Side-chain recognition between a minibinder and DsrE

A tyrosine on a helix of DsrE, a sulfur reduction protein from Methanomicrobiales, marks the site considered here. It shares the surface with leucines, a cysteine, and polar and charged residues from neighbouring helices and loops. A 74-residue minibinder meets this surface with strands 3, 4 and 5. All structures and binding effects described here are computed, not measured.

Target sequence: MTPGYRALIHASEYDRVPVALSNAENLFNELGEEAVEIRMVAYADGVLGFCADGPNTASMDRLADRGVQFVVCANSLRSRNLVKENFPDYVGTVPAGIAELVIRQAEGWSYVRP

Starting binder sequence: QDYYERVETVDTPDGIREITLRLPKDPKYKNVTISRVRAFRRGDEYHFVVVVQLEDGRYKIVFLVYPAEEVLSQ

Computed backbone of the complex, before any changes:
């Protein structure tokens, strides 16, 4: 199925991760899960908000079940001494978060910074 | 004590402060190296994200939340 909308949500700050998650929830509620594909990209301190066993994990689990794609910047992990095992299993990595943002926008994803 | 206390100098949104971090009372946290501490303020609470290195070399993240009045009263 090809969704009518593709949202690229940029989580660059720890404090804004809860708002980013709420934005994803609101997009699903308003547009319907079949109509929107959501990718949430964290880099810099935003990656801290995606860690397993943290304050956002329950919300992330629910949104991942609904199809949200979570990715973290490998460069941001390295600079913080984090590894993929510090994140829920569904969280993917990309080599550089900034490149992911550029590439997805070039593919027509709508960029959102919460 | 139900935790291990560690005093760290932390750059917070309200200035550099000495913070007593209360790590969970779990043997793996007894002799950790604190690699990084990031402080964020959400309303009347401080959130501390603590990256520790365990004795076996693995990194773990500890999330701590304290009332701002407790932090600012130091």
């Amino acid at each position: 199925m090809t969704p009518g909308y593709r949202a690229l949500i940029h989580a660059s700050e720890y404090d804004r991760v809860p708002v980013a998650l709420s934005n994803a929830e609101n997009l699903f509620n308003e547009l319907g899960e079949e109509a929107v594909e959501i990718r949430m990209v964290a880099y810099a301190d935003g990656v801290l908000g995606f860690c397993a066993d943290g304050p956002n994990t329950a919300s992330m689990d629910r949104l991942a079940d609904r199809g949200v794609q979570f990715v973290v910047c490998a460069n941001s992990l390295r600079s913080r001494n984090l590894v993929k095992e510090n994140f829920p299993d569904y969280v993917g990595t990309v080599p550089a978060g900034i490149a992911e943002l550029v590439i997805r926008q070039a593919e027509g994803w709508s960029y959102v910074r919460p | 004590q139900d935790y291990y206390e560690r005093v760290e100098t932390v750059d917070t949104p309200d200035g550099i402060r000495e913070i007593t971090l209360r790590l969970p009372k779990d043997p793996k946290y007894k002799n950790v190296t604190i690699s990084r501490v990031r402080a964020f303020r959400r309303g009347d609470e401080y959130h501390f994200v603590v990256v520790v290195q365990l004795e076996d070399g693995r990194y773990k993240i500890v999330f701590l939340v304290y009332p701002a009045e407790e932090v600012l009263s130091q």

In the starting model, strand 3 faces the target's Tyr14, Asp15, Pro18, Asp45, Leu48, Arg80 and Asn81. Strand 4 rests on target Tyr14, Leu48 and Leu82, and strand 5 reaches the target's Cys51 to Pro55 loop, Asn81, Leu82 and Asn86. Each variant is made from the current lead, initially the starting binder, and compared with it. All edits are in the binder.

The first variant combines R38E and R41Q on strand 3. Binder Arg38 forms a salt bridge with target Asp45, lies against Leu48 and sits near the like-charged Arg80, while binder Arg41 only grazes target Asp15. The pair is predicted to be neutral, and the starting binder stays. The variant cannot be placed reliably on the target, so contacts do not explain why the charge reversal makes so little difference.

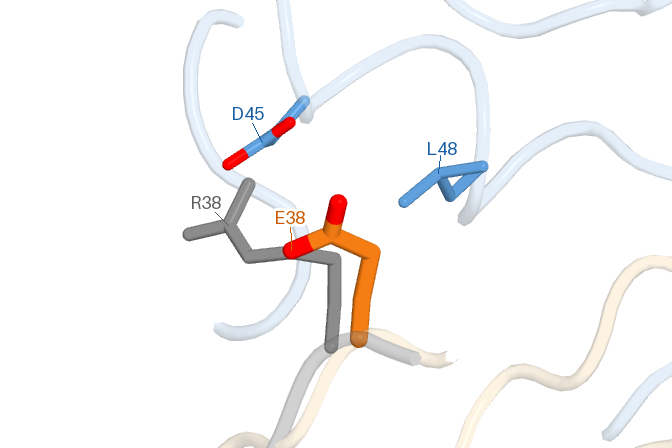
R38E, with the old side chain in gray, the new one in orange, and target Asp45 and Leu48 in blue. Only one of the repeated predictions is pictured each time, with dashes for its possible hydrogen bonds; a bond that most other predictions lack is treated as absent in the text.

F40S and F63L replace two aromatic rings. Binder Phe40 covers target Tyr14, Asp15 and Asp45, and Phe63, on strand 5, lies along target Cys51, Asp53, Gly54 and Pro55. Predicted binding is weaker, and the edits are dropped. No dependable pose emerges. Smaller side chains plausibly bury less surface, but the cost cannot be assigned to either edit.

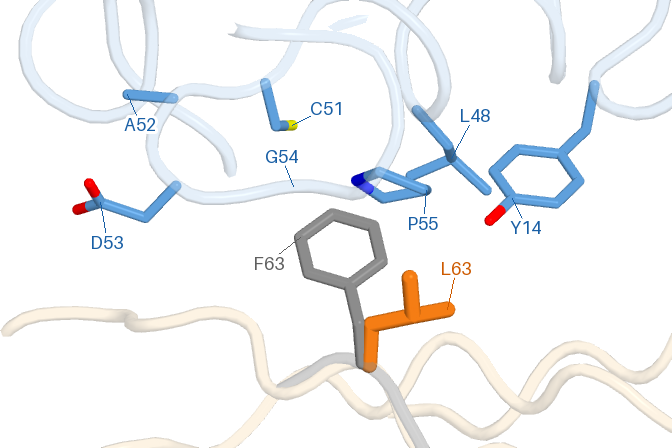
F63L laid onto the earlier design's pose, with target Tyr14, Leu48 and Cys51 through Pro55.

The next variant carries V49L and K60H. Val49, on strand 4, touches target Tyr14 and Leu48, whereas Lys60, on strand 5, hardly reaches target Asn86. The predicted effect is negative, so neither edit is kept. The variant's placement is uncertain, leaving the cause open.

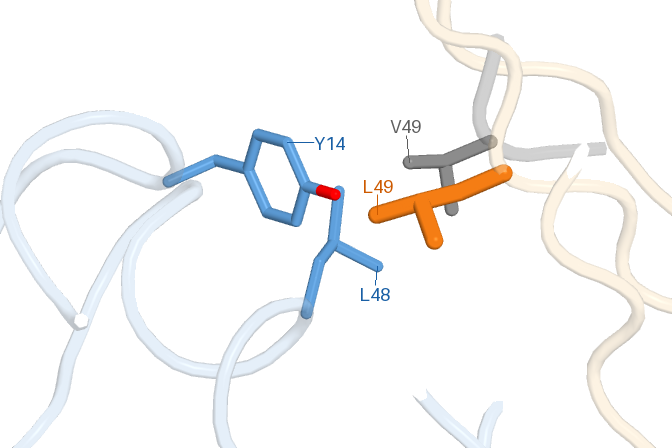
V49L beside target Tyr14 and Leu48.

R38F puts an aromatic ring in place of the arginine that pairs with target Asp45 near Leu48 and Arg80. Predicted binding is much stronger, and this variant becomes the current lead. Phe38 gives up the salt bridge and rests against target Leu48 and Arg80, while binder Arg42 gains contact with target Asp15. A flat, uncharged ring probably suits both the nonpolar leucine and the arginine, and it avoids setting two positive charges side by side.

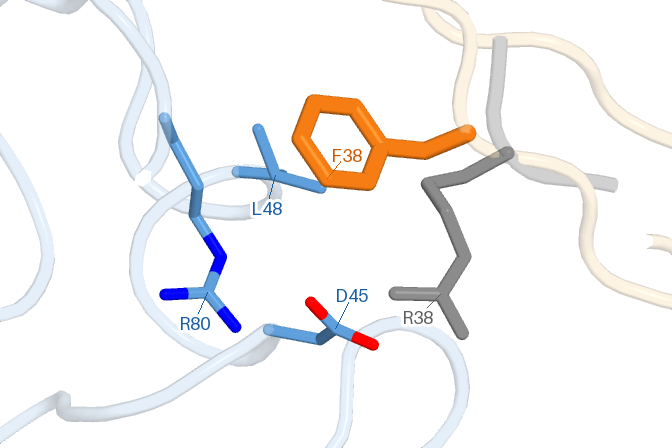
R38F with target Asp45, Leu48 and Arg80.

Y59T shortens a side chain on strand 5, where Tyr59 leans on target Asn81 and makes a backbone hydrogen bond to Asn86. The predicted effect is large and positive, and Thr59 joins Phe38 in the current lead. The backbone bond survives, but the packing against Asn81 disappears, as does the hydrogen bond to it from binder Ser35. Lost contacts do not explain a gain; perhaps the compact, strand-favoring threonine lets the sheet settle more easily.

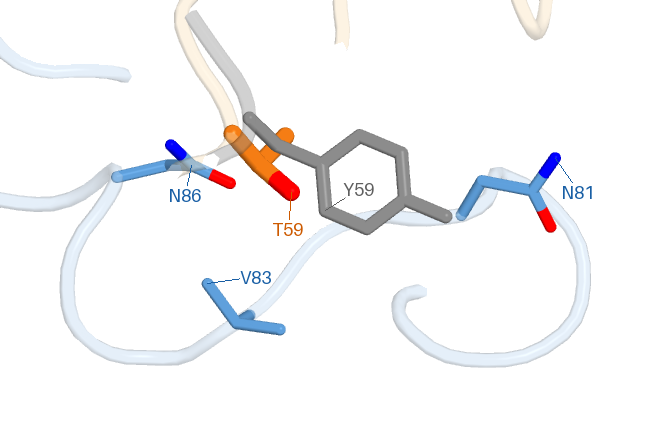
Y59T near target Asn81, Val83 and Asn86.

F38I and R42I place two isoleucines on strand 3. Phe38 contacts target Leu48 and Arg80, and binder Arg42 now forms a salt bridge with target Asp15. This variant is expected to be a weaker binder and is set aside. Ile38 keeps Leu48 but misses Arg80, and Ile42 touches target Tyr14 and Asp15 without a charge pair. Either loss could matter, despite a new salt bridge between binder Lys60 and target Asp53.

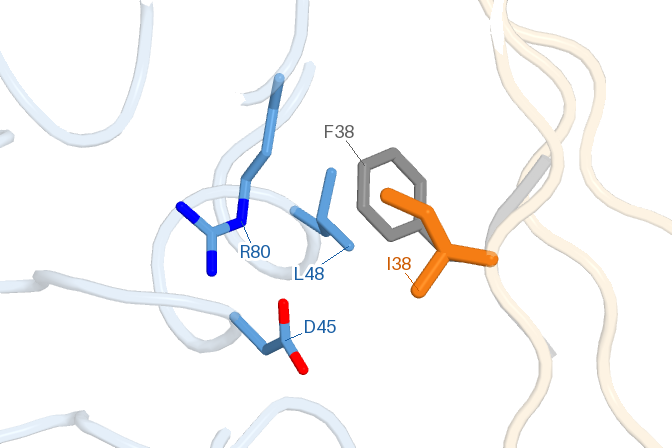
F38I with target Asp45, Leu48 and Arg80.

F38Y adds a hydroxyl to the ring lying against target Leu48 and Arg80. The edit is predicted to be neutral, and the current lead keeps Phe38. Tyr38 holds the same partners, and binder Ser35 regains its hydrogen bond to target Asn81. The shared six-membered ring appears to do the useful work.

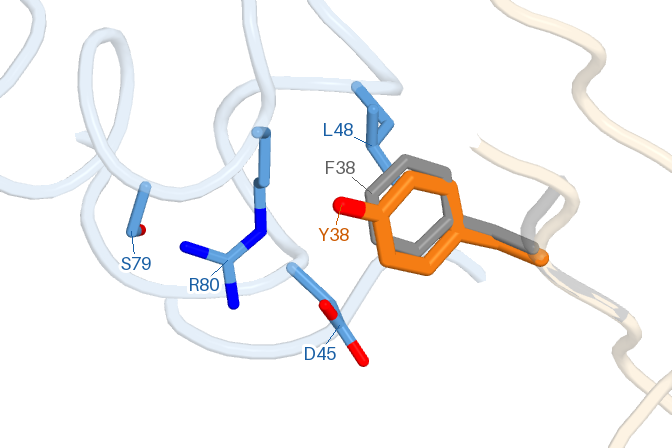
F38Y among target Asp45, Leu48, Ser79 and Arg80.

R42K exchanges the arginine paired with target Asp15 for another positive residue. Predicted binding is essentially unchanged, and Arg42 stays. Lys42 still touches Asp15 but forms no salt bridge, and binder Phe63 loses target Cys51. This suggests that the bridge contributes little, as is common for charge pairs exposed to water.

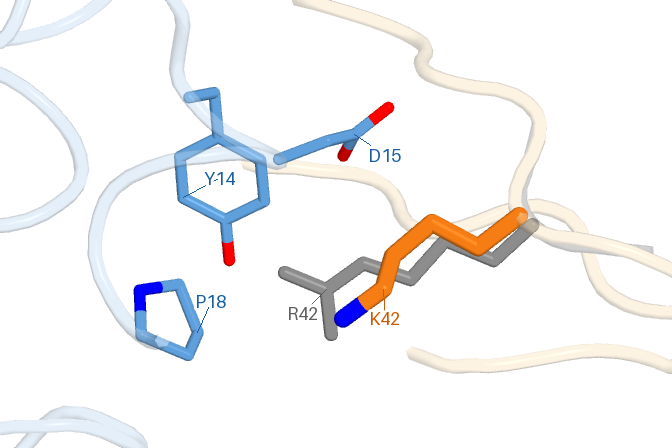
R42K near target Tyr14, Asp15 and Pro18.

F38L offers target Leu48 and Arg80 a branched aliphatic side chain in place of the ring they touch. It is predicted to be strongly deleterious and is not kept. Leu38 contacts target Asp45 and Leu48 but not Arg80. Binder Arg36 also rearranges, trading its hold on target Ser79 and Asn81 for a salt bridge with Asp45 and a place near the positive charge of Arg80. Hydrophobicity alone seems insufficient at position 38, where an aromatic face can engage the target's arginine.

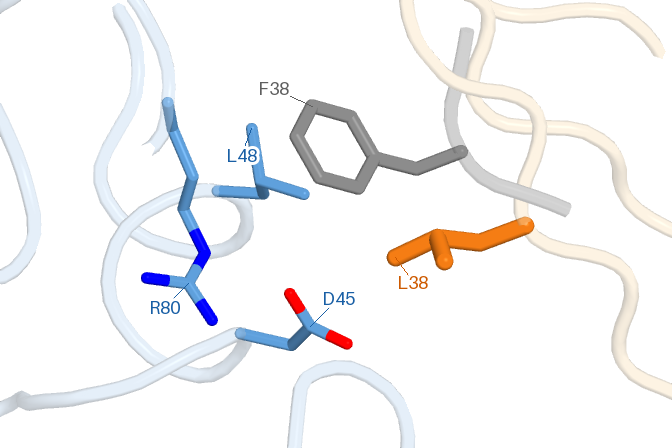
F38L with target Asp45, Leu48 and Arg80.

F38W and I61F enlarge two side chains: Phe38, against target Leu48 and Arg80, and Ile61 on strand 5, against target Leu82 and Asn86. Predicted binding is much weaker, and the current lead stands. The model finds no trustworthy arrangement for this complex. Crowding is a reasonable guess, but it could arise at either position.

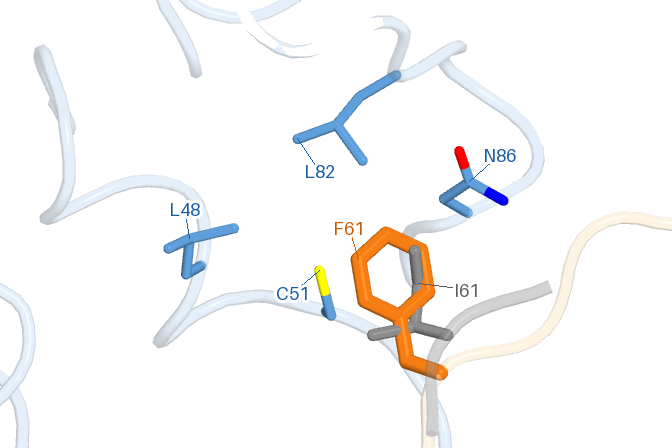
I61F among target Leu48, Cys51, Leu82 and Asn86.

Another variant joins R36K with V51A. Binder Arg36 hydrogen-bonds to the backbone of target Ser79 and lies along Arg80 and Asn81; binder Val51, on strand 4, touches target Asn81 and Leu82. The predicted effect is negative, and both edits are discarded. Lys36 retains Ser79 and Arg80 but loses Asn81, while Ala51 makes no consistent contact. Thinner packing on this target loop is a likely cause, though the two edits cannot be separated.

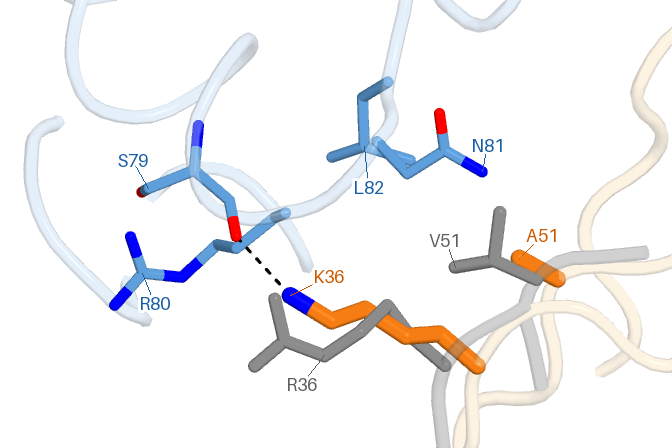
R36K and V51A with target Ser79, Arg80, Asn81 and Leu82.

V49Y introduces a large polar ring where valine meets target Tyr14 and Leu48. The variant is expected to bind about as well as the current lead, which retains Val49. Tyr49 keeps those partners, reaches target Cys51 and hydrogen-bonds to Tyr14, as binder His47 now does too. However, binder Phe63 loses target Cys51 and Gly54, and binder Arg36 loses target Asn81, so gains and losses may cancel.

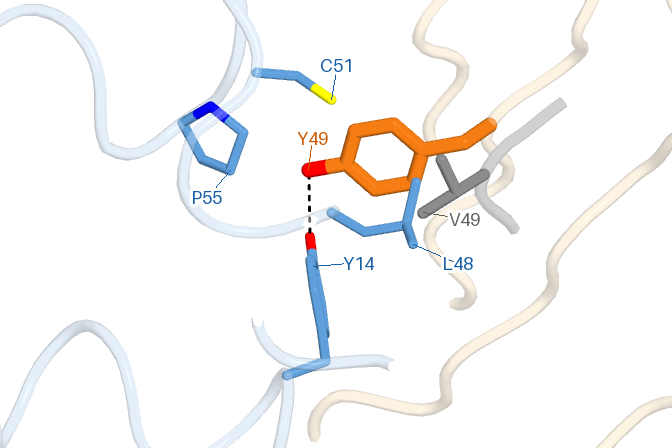
V49Y among target Tyr14, Leu48, Cys51 and Pro55.

S35L and I61V alter strands 3 and 5 together. Ser35 only brushes target Asn81, and Ile61 contacts target Leu82 and Asn86. The combination is predicted to be beneficial, and both edits enter the current lead. Leu35 settles against Asn81, while Val61 touches target Cys51 and Asn86. The gain may come from leucine's longer reach, valine's more compact fit, or both.

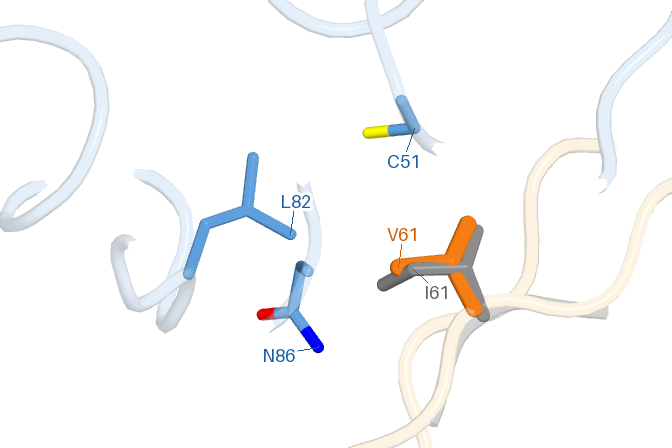
I61V with target Cys51, Leu82 and Asn86.

F38Y appears again, now with F63D. Phe38 meets target Leu48 and Arg80, and binder Phe63 covers target Cys51, Asp53, Gly54 and Pro55. Predicted binding is weaker, so the current lead is unchanged. Tyr38 preserves its ring contacts, but Asp63 keeps only Pro55 from the loop while hydrogen-bonding to target Tyr14. Since F38Y alone is predicted to be neutral in an earlier lead, F63D is the likelier cause: it uncovers the loop and brings a negative charge toward Asp53.

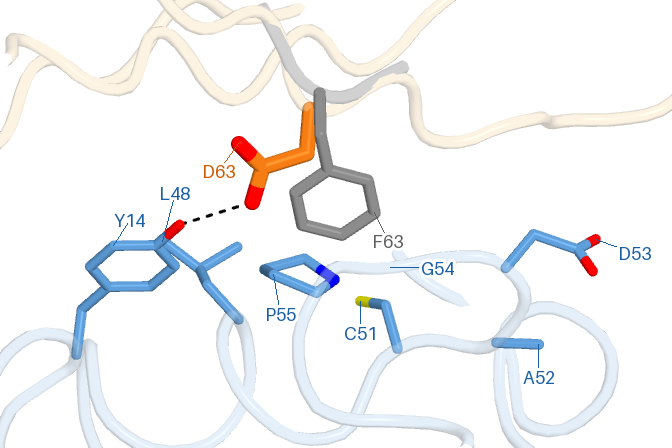
F63D with target Tyr14, Leu48 and Cys51 through Pro55.

F38M and T59N replace the ring against target Leu48 and Arg80 and the threonine with a backbone bond to target Asn86. Together they are predicted to be deleterious, and neither is retained. Met38 reaches the same partners, and Asn59 keeps the bond and adds another to the backbone of target Asn81, although binder Arg36 loses that residue. These contacts explain little. Methionine's flexibility or asparagine's poorer strand preference could be responsible.

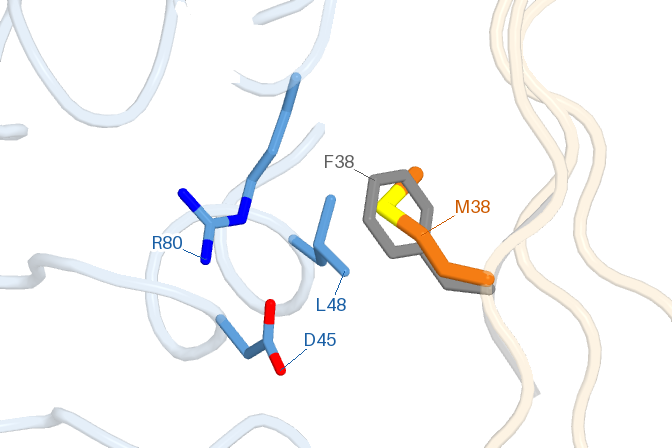
F38M with target Asp45, Leu48 and Arg80.

V61S puts a small polar residue where valine touches target Cys51 and Asn86. The predicted effect is negative, and Val61 stays. Ser61 keeps Cys51 and hydrogen-bonds to Asn86, but binder Thr59 loses its backbone bond to that residue, and binder Val51 loses target Asn81. The new bond apparently does not repay these losses and the smaller nonpolar surface.

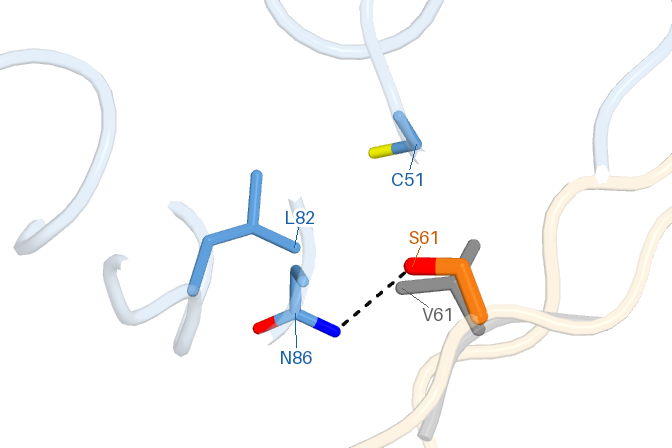
V61S near target Cys51, Leu82 and Asn86.

V51Y enlarges the binder valine that rests on target Asn81 and Leu82. This variant is expected to be a much weaker binder and is not adopted. Tyr51 keeps those partners and hydrogen-bonds to target Asn86 and the backbone of Asn81. Yet binder Leu35 loses Asn81, and binder Arg36 loses its packing against target Arg80 and Asn81. The bulky ring probably makes its own contacts by displacing strand 3 from the target.

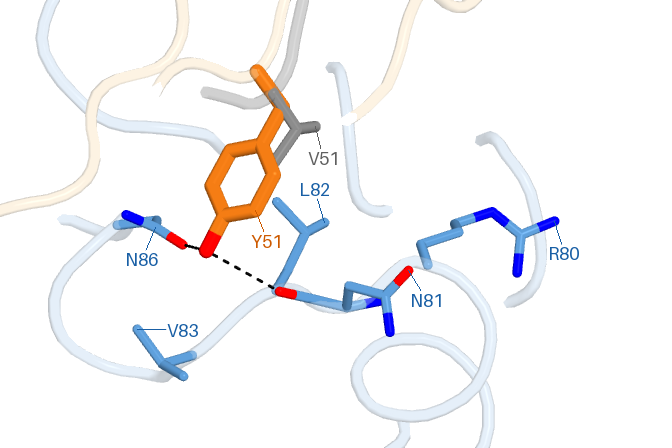
V51Y among target Arg80, Asn81, Leu82, Val83 and Asn86.

The best design of the series carries S35L, R38F, Y59T and I61V. Its predicted binding is much stronger than that of the starting binder, and its interface is modelled with confidence.

Final binder sequence: QDYYERVETVDTPDGIREITLRLPKDPKYKNVTILRVFAFRRGDEYHFVVVVQLEDGRTKVVFLVYPAEEVLSQ

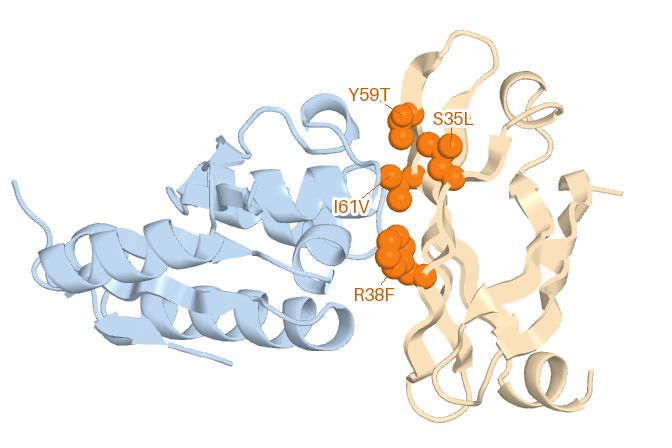
The whole final complex, with the target in pale blue, the binder in pale orange and the side chains that differ from the start as orange spheres.

Against this target, the predictions favor a six-membered aromatic ring, phenylalanine or tyrosine, at binder position 38 to span target Leu48 and Arg80. They also favor compact, beta-branched side chains near the target's Asn81 to Asn86 segment: valine at 51, threonine at 59 with its backbone bond to Asn86, and a small nonpolar residue at 61, where valine is favored jointly with leucine at 35.

The modelled interface further rests on binder Phe40 over target Tyr14, Asp45 and Leu48, binder Phe63 over the target's Cys51 to Pro55 loop, and binder Arg36 along target Ser79 to Asn81, although these positions are varied only in paired edits. Position 42 accepts either arginine or lysine, and position 49 valine or tyrosine.

The predictions disfavor leucine at 38, tyrosine at 51 or 59, serine at 61 and probably aspartate at 63. Overall, they reward side chains that fit the local shape and leave neighbouring packing intact more than they reward added hydrogen bonds or salt bridges.